Side-chain swaps in a minibinder against a site-specific integrase

The target was a site-specific integrase from Enterobacteriaceae, possibly a single domain of it, and the binder was an 80-residue miniprotein.

Target sequence: MAKADELTFADFLSINSRLRQVSDTWADLWVSIYYTQLSVGKLVALRFEDISESGSPLKKSGIIHLLAENPVRHIIQKRRSLYPEDEFIFQSHSNRVKSIAKPVTVVAFNQALRDIAKYVTDKSVSSNSARRVQNIIHKAA

Starting binder: MNELQRQFVLFAYRVGTDPELTAEEIMEELVGLLRMAGDKELARYFLDEYKNKPPGEKILSKLSKEKREKYLKILEEIAN

A model of the two together, with the target as the first chain:
Amino acid sequence: MAKADELTFADFLSINSRLRQVSDTWADLWVSIYYTQLSVGKLVALRFEDISESGSPLKKSGIIHLLAENPVRHIIQKRRSLYPEDEFIFQSHSNRVKSIAKPVTVVAFNQALRDIAKYVTDKSVSSNSARRVQNIIHKAA
Amino acid sequence: MNELQRQFVLFAYRVGTDPELTAEEIMEELVGLLRMAGDKELARYFLDEYKNKPPGEKILSKLSKEKREKYLKILEEIAN
């Protein structure tokens, strides 16, 4: 059953916290998958020029509207401010050749998730797990 | 995805990235969000994370001992 494979919201937050201790970029990517429900492959391909202030819209289906009305815009704005020289929204800063802009890779991100998640849950965790997070129980009173 | 969960995730993001947030602001917002959620498992998570583990311990260490004990007691009450 799909819900048996889902992360609890507490586990999602714990993974976020642990990721942020080693990489703000990986933590931001994890949260961004949650907010956008986009695949990690689509997110790592995004460039700041794809959402430029000049009004040059993203040519990708629906992404511009999603980003404009989605809480992920706060993450993107903060990253633009924090990393003014970055080309990719989720750019790697740990490559040996710093003059070459490269996004974080899906393989490295999934490895980091496996390493972190074993301290949080017995479930198998990948980038897609951020798209399958259980709702919290919300009491009316 | 419900709005309260979005707020929790944004809260966690702001705590990790916004140097202008004071420890008191962080704890008041956390308590408010947890009371709205009414989810004891989530409250337990925050209680456990804030006692003696970074980053929660780092936040609480910026408060006076009296305020730190106040907020930990509130978290325990919510978590039951």
């Amino acid at each position: 059953m799909a819900k048996a494979d889902e992360l609890t919201f507490a586990d999602f937050l714990s993974i976020n916290s642990r990721l942020r201790q080693v990489s703000d970029t990986w933590a931001d990517l994890w949260v961004s998958i949650y907010y956008t429900q986009l695949s990690v492959g689509k997110l790592v391909a995004l460039r700041f020029e794809d959402i430029s202030e000049s009004g040059s819209p993203l040519k990708k289906s629906g992404i511009i509207h999603l980003l404009a009305e989605n809480p992920v815009r706060h993450i993107i704005q903060k990253r633009r401010s924090l990393y003014p020289e970055d080309e990719f929204i989720f750019q790697s800063h740990s490559n040996r050749v710093k003059s070459i802009a490269k996004p974080v890779t899906v393989v490295a991100f999934n490895q980091a998730l496996r390493d972190i998640a074993k301290y949080v849950t017995d479930k198998s965790v990948s980038s897609n797990s951020a798209r399958r997070v259980q709702n919290i129980i919300h009491k009316a009173a | 995805m419900n709005e309260l969960q979005r707020q929790f995730v944004l809260f966690a993001y702001r705590v990790g990235t916004d140097p202008e947030l004071t420890a008191e602001e962080i704890m008041e917002e956390l308590v408010g969000l947890l009371r709205m959620a009414g989810d004891k498992e989530l409250a337990r998570y925050f209680l456990d994370e804030y006692k003696n583990k970074p980053p929660g311990e780092k936040i609480l260490s910026k408060l006076s001992k009296e305020k730190r004990e106040k907020y930990l007691k509130i978290l325990e009450e919510i978590a039951n």

The site was mostly helical. It included a hydrophobic patch of target Phe9, Ala10, Phe12, Leu13, Val31, Tyr34 and Tyr35, with His74, Ile75 and Lys78 toward one side and Ile136 near the chain's end. The binder met it with its first and third helices and nearby loop residues. All structures and outcomes here were computed, and none was measured. A script chose the swaps, making each candidate from the best design so far, against which it was then judged.

1. Binder Val9 to Tyr and Leu42 to Phe were made together. Val9, in the first helix, sat among target Phe9, Phe12, Val31, Tyr34 and Tyr35, while Leu42, in the third, met target Phe9 and Ala10. The result was a large predicted loss, with no reliable binding mode. The rings may have overfilled snug spaces, though neither swap could be blamed individually.

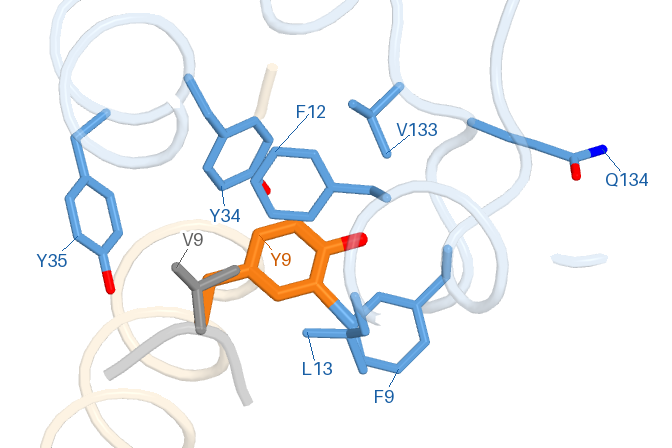
Binder Val9 to Tyr near target Phe9, Phe12, Tyr34 and Tyr35, with the old side chain gray, the new one orange and target residues blue. In every panel, a dashed line is a polar contact in that particular model; some don't hold up in repeat predictions, and the text doesn't count them.

2. This candidate combined Gln5 to Leu and Arg6 to Val in the binder's first helix. Gln5 contacted target Phe9, Asn135 and Ile136 and hydrogen-bonded to Tyr34 and the Ile136 backbone. Arg6 lay against target Tyr35 and made a backbone hydrogen bond to it. The pair scored far below the starting design in silico and could not be placed with confidence. Leucine cannot make glutamine's side-chain hydrogen bonds and valine is a poor helix former, so either might have contributed.

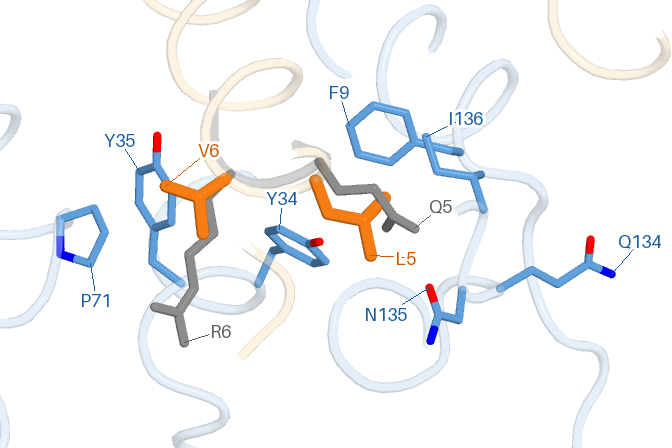
Binder Gln5 to Leu and Arg6 to Val, with target Phe9, Tyr34, Tyr35 and Ile136.

3. Binder Gln5 to Pro was paired with Phe8 to Tyr. Both old residues touched target Phe9 and Ile136, and Gln5 also supplied its hydrogen bonds. The candidate was expected to be a much weaker binder, and its position on the target was uncertain. Proline removed the side-chain amide and may have distorted the helix, but the tyrosine's share was unknown.

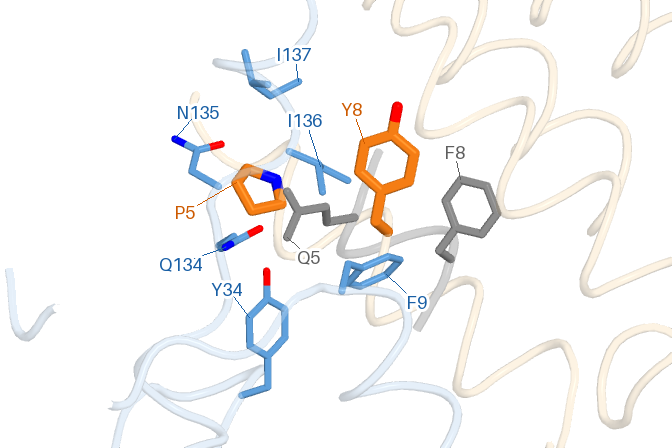
Binder Gln5 to Pro and Phe8 to Tyr, with target Phe9, Tyr34 and Ile136.

4. The binder's Phe8, resting against target Phe9 and Ile136, was swapped to Leu. This was predicted to be neutral and was not kept. Leucine still met target Phe9 but no longer reached Ile136, suggesting that a smaller hydrophobic side chain could do the ring's job.

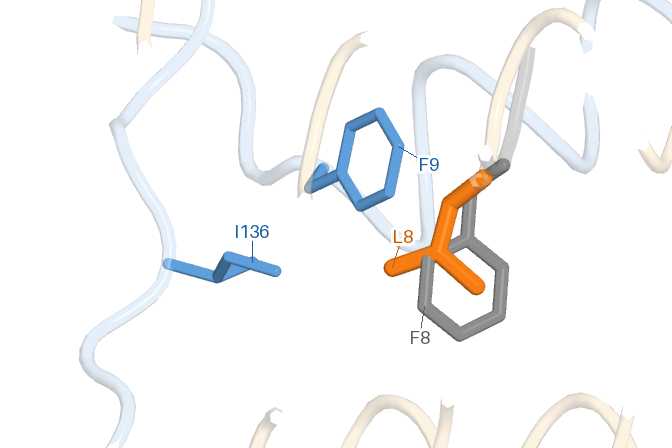
Binder Phe8 to Leu, with target Phe9 and Ile136.

5. Binder Leu4 to Asn changed a first-helix residue that leaned on target Ile136. The swap was predicted to be deleterious, leaving no dependable pose. Asparagine is polar and less comfortable in a helix, so it probably suited both its hydrophobic neighbor and the binder's fold less well.

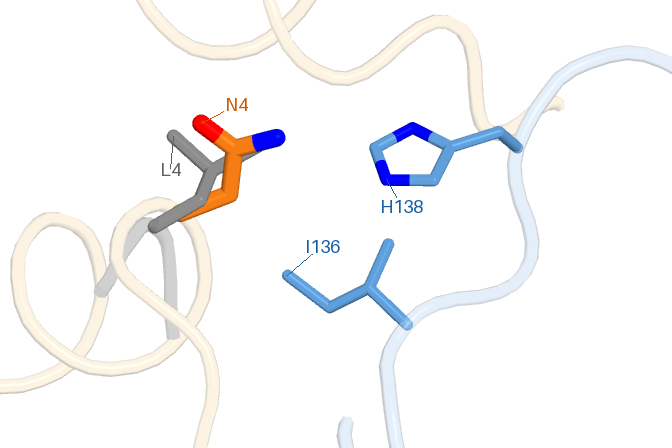
Binder Leu4 to Asn, with target Ile136 and His138.

6. Binder Arg6 to Lys kept the positive charge at a position lying against target Tyr35 and hydrogen-bonded to it through the backbone. The candidate outperformed the starting design in silico and became the best design so far. The hydrogen bond survived, while the side-chain packing dropped away in this model. The contacts did not explain the gain.

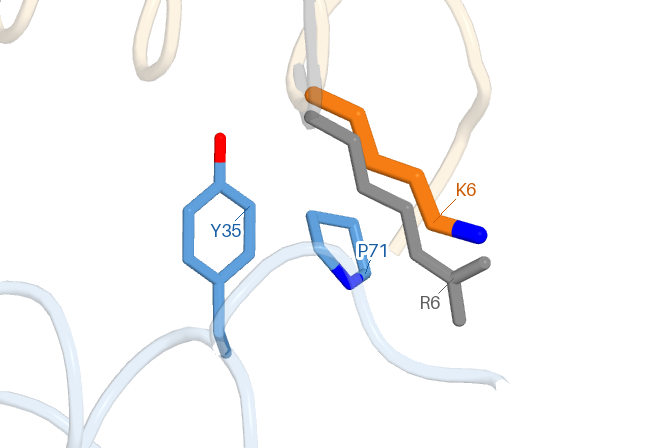
Binder Arg6 to Lys, with target Tyr35 and Pro71.

7. With Lys6 carried forward, binder Leu4, now only grazing target Ile136, was swapped to Ile. The predicted effect was negligible, and leucine stayed. Isoleucine made the same glancing contact, consistent with a peripheral position that accepted either hydrophobic shape.

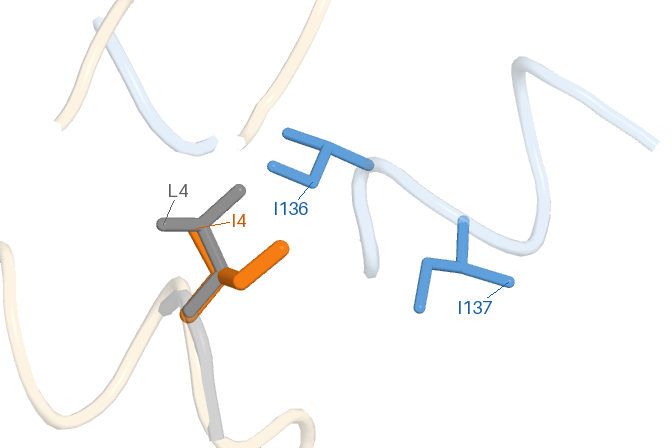
Binder Leu4 to Ile, with target Ile136 and Ile137.

8. Binder Asp39 to Met altered the loop before the third helix, where the aspartate just brushed target Ile136. A large predicted loss followed, and no trustworthy complex emerged. So faint a contact hardly accounted for this. Aspartate often caps the start of a helix, and a structural role of that kind may have been lost.

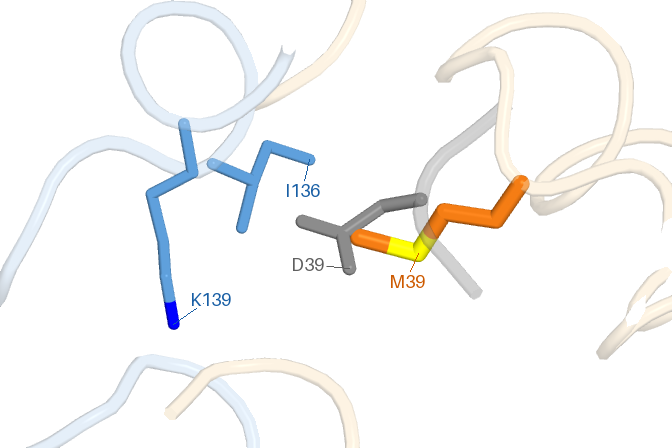
Binder Asp39 to Met laid onto the earlier design's pose, with target Ile136 and Lys139.

9. In the binder's third helix, Tyr45 was swapped to Ile. The tyrosine covered target Ala10 and Ser14 and hydrogen-bonded to the Ser14 backbone. This candidate underperformed the best design so far in silico. Only the Ala10 contact remained, probably because isoleucine lacked both the reach and the hydroxyl to engage Ser14.

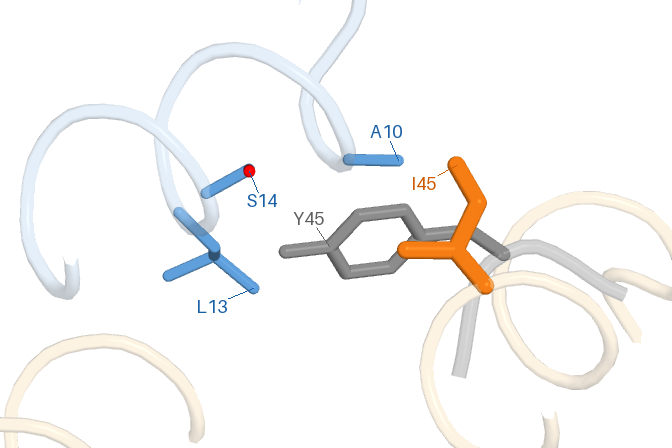
Binder Tyr45 to Ile, with target Ala10, Leu13 and Ser14.

10. Binder Phe8 to Tyr came together with Leu10 to Pro. Phe8 contacted target Phe9 and Ile136, and Leu10 made a backbone hydrogen bond to target Tyr35. The combination was predicted to be strongly deleterious, with no convincing docked arrangement. A mid-helix proline was a plausible cause, although tyrosine was again present and its effect could not be separated.

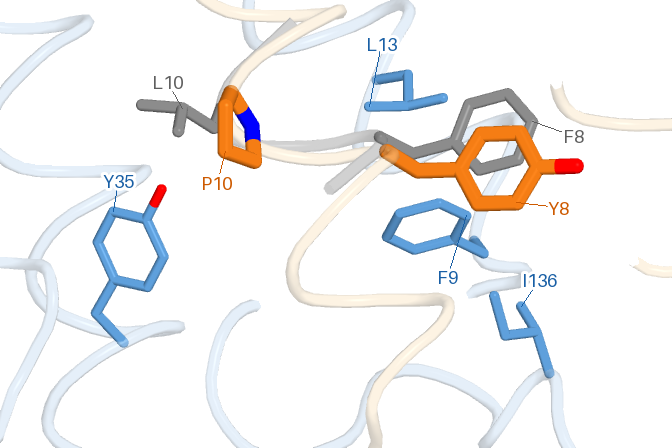
Binder Phe8 to Tyr and Leu10 to Pro, with target Phe9, Tyr35 and Ile136.

11. Binder Leu10, whose link to the target was that backbone hydrogen bond to Tyr35, was swapped to Trp. The predicted gain was large, making this the best design so far. Tryptophan kept the bond and added packing against target His74. Its broad ring apparently reached surface that leucine had left unused, while still permitting a helical backbone.

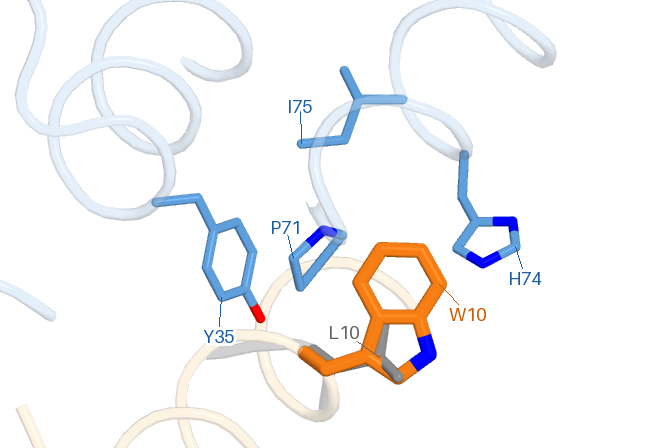
Binder Leu10 to Trp, with target Tyr35, Pro71, His74 and Ile75.

12. Binder Leu4 to Ile was tried on the design carrying Lys6 and Trp10, where the leucine touched target Ile136 and His138. It scored about level in silico and was set aside. Isoleucine retained only the His138 contact. Elsewhere, binder Phe8 lost touch with target Ile136, and binder Pro54 gained a backbone hydrogen bond to target Gln21. These shifts seemed either to cancel or to matter little.

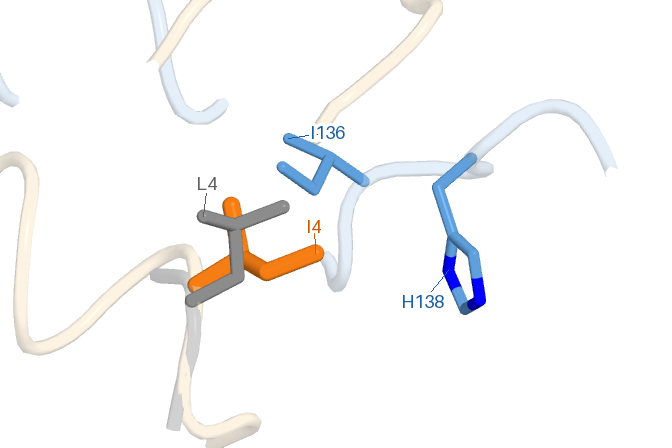
Binder Leu4 to Ile, with target Ile136 and His138.

13. Binder Leu4 to Ile was combined with Leu42 to Ile. Leu4 lay against target Ile136 and His138, and Leu42 against target Phe9 and Ala10. Expected to be a stronger binder, this candidate became the best design so far, with both swaps kept. Ile4 only skimmed target Ile136, whereas Ile42 added it to the existing contacts, and binder Trp10 settled against target Tyr35 and Ile75. Since Ile4 alone had been neutral on the same design, the gain probably came from the shape of Ile42, alone or in concert with Ile4.

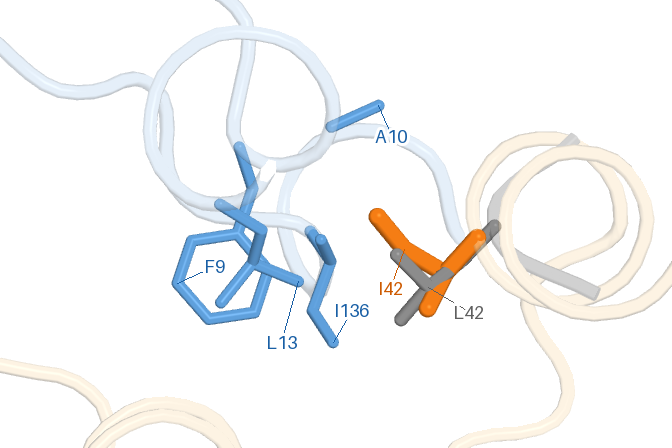
Binder Leu42 to Ile, with target Phe9, Ala10, Leu13 and Ile136.

14. The binder's Ile42, nestled against target Phe9, Ala10 and Ile136, was swapped to Trp. In silico it scored far below the best design so far. Tryptophan kept Phe9 and Ile136 but lost Ala10. Binder Met1, Gln5 and Val9 also lost contact with target Tyr35, Asn135 and Val31, respectively, suggesting that the bulky ring had pushed the first helix out of its seat.

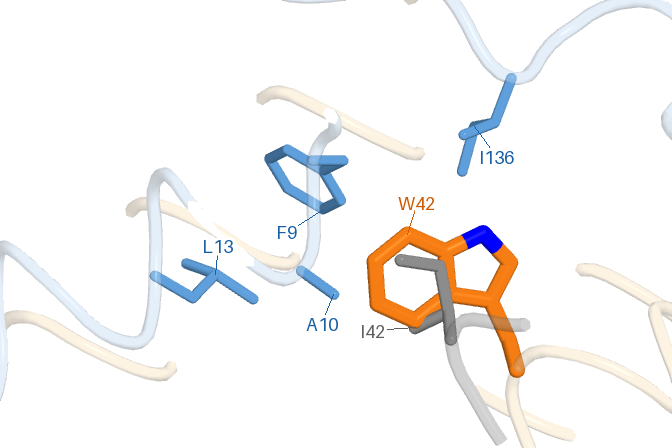
Binder Ile42 to Trp, with target Phe9, Ala10, Leu13 and Ile136.

15. Binder Glu41 to Leu replaced a third-helix residue in marginal contact with target Thr8. The outcome was a predicted loss. Leucine found no consistent partner on the target, and binder Tyr45 lost its hydrogen bond to the target's Ser14 backbone. Glutamate may have helped position this helix, since a negative charge is favorable near a helix's start.

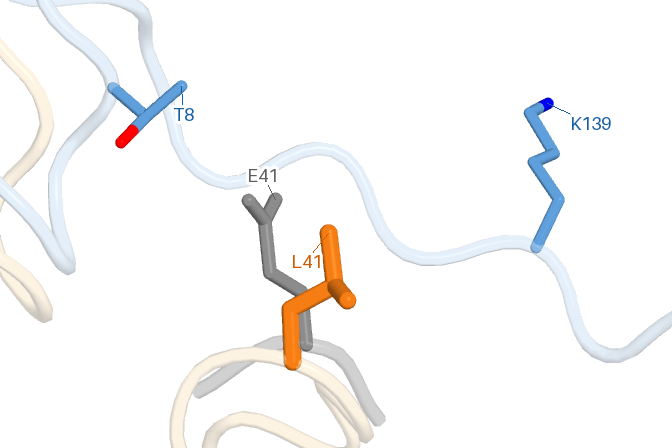
Binder Glu41 to Leu, with target Thr8 and Lys139.

16. Binder Phe46, a third-helix residue resting on target Leu13, was swapped to Asp. The candidate underperformed badly in silico, and its placement became unreliable. A short, charged side chain was presumably a poor partner for leucine, and removing the ring may also have loosened the binder's core.

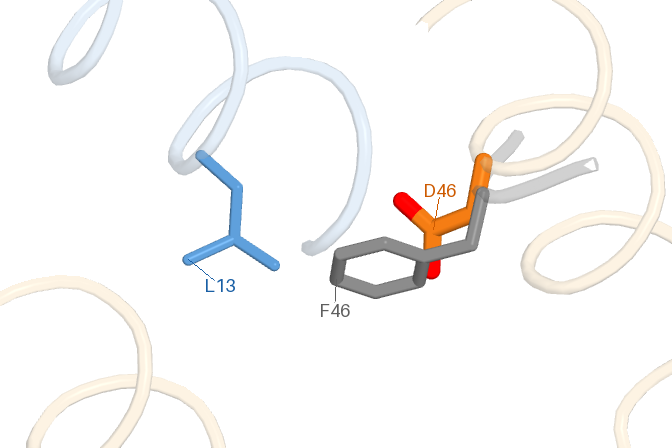
Binder Phe46 to Asp, with target Leu13.

17. Binder Asp39, which in this design pressed against target Ile136, was swapped to Gly. This was predicted to be highly deleterious. Glycine made no lasting target contact, and binder Met1, Val9 and Ile42 lost their contacts with target Tyr35, Val31 and Ala10, respectively. With both a longer and a smaller replacement faring poorly, aspartate likely helped organize the loop and the adjoining helix.

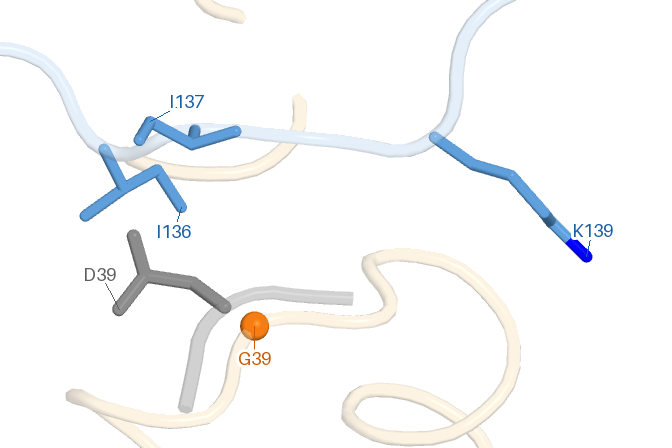
Binder Asp39 to Gly, with target Ile136, Ile137 and Lys139.

The best design overall was candidate 13, carrying Leu4 to Ile, Arg6 to Lys, Leu10 to Trp and Leu42 to Ile. It was predicted to bind far better than the starting design, with a confidently modelled interface.

Final binder: MNEIQKQFVWFAYRVGTDPELTAEEIMEELVGLLRMAGDKEIARYFLDEYKNKPPGEKILSKLSKEKREKYLKILEEIAN

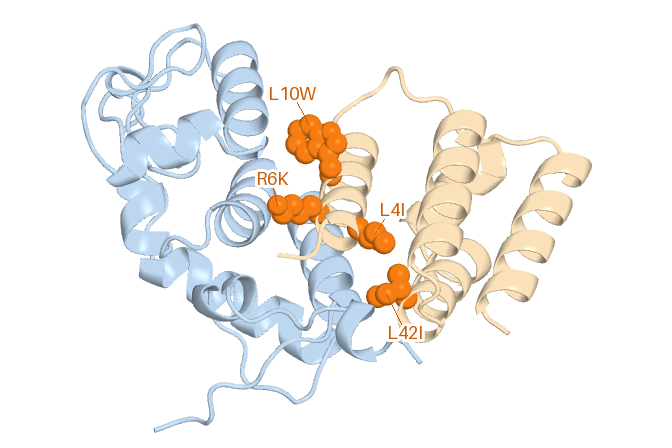
The whole final complex, with the target pale blue, the binder pale orange and the side chains that differ from the start as orange spheres.

For this target, the predictions favored hydrophobic side chains sized to their spaces. Binder position 10 benefited most, with tryptophan covering target Tyr35, His74 and Ile75. Position 42 favored compact isoleucine against target Phe9, Ala10 and Ile136. Binder Tyr45 offered a ring and a hydrogen bond to target Ser14, and Phe46 gave hydrophobic cover to target Leu13. Binder Val9 filled the central patch and Gln5 hydrogen-bonded to the backbone of target Gln134 and Ile136, though neither was changed alone. Binder Met1, Tyr13 and Thr17 also made contact but went untested.

Elsewhere on the binder, the predictions preferred lysine to arginine at position 6, and it lay against target Tyr35 in the final model. They accepted leucine or isoleucine at 4 and phenylalanine or leucine at 8, and favored keeping Asp39 and Glu41 despite their modest contacts. They argued against tryptophan at 42, isoleucine at 45, asparagine at 4, aspartate at 46 and, on the evidence of paired swaps only, proline in the first helix.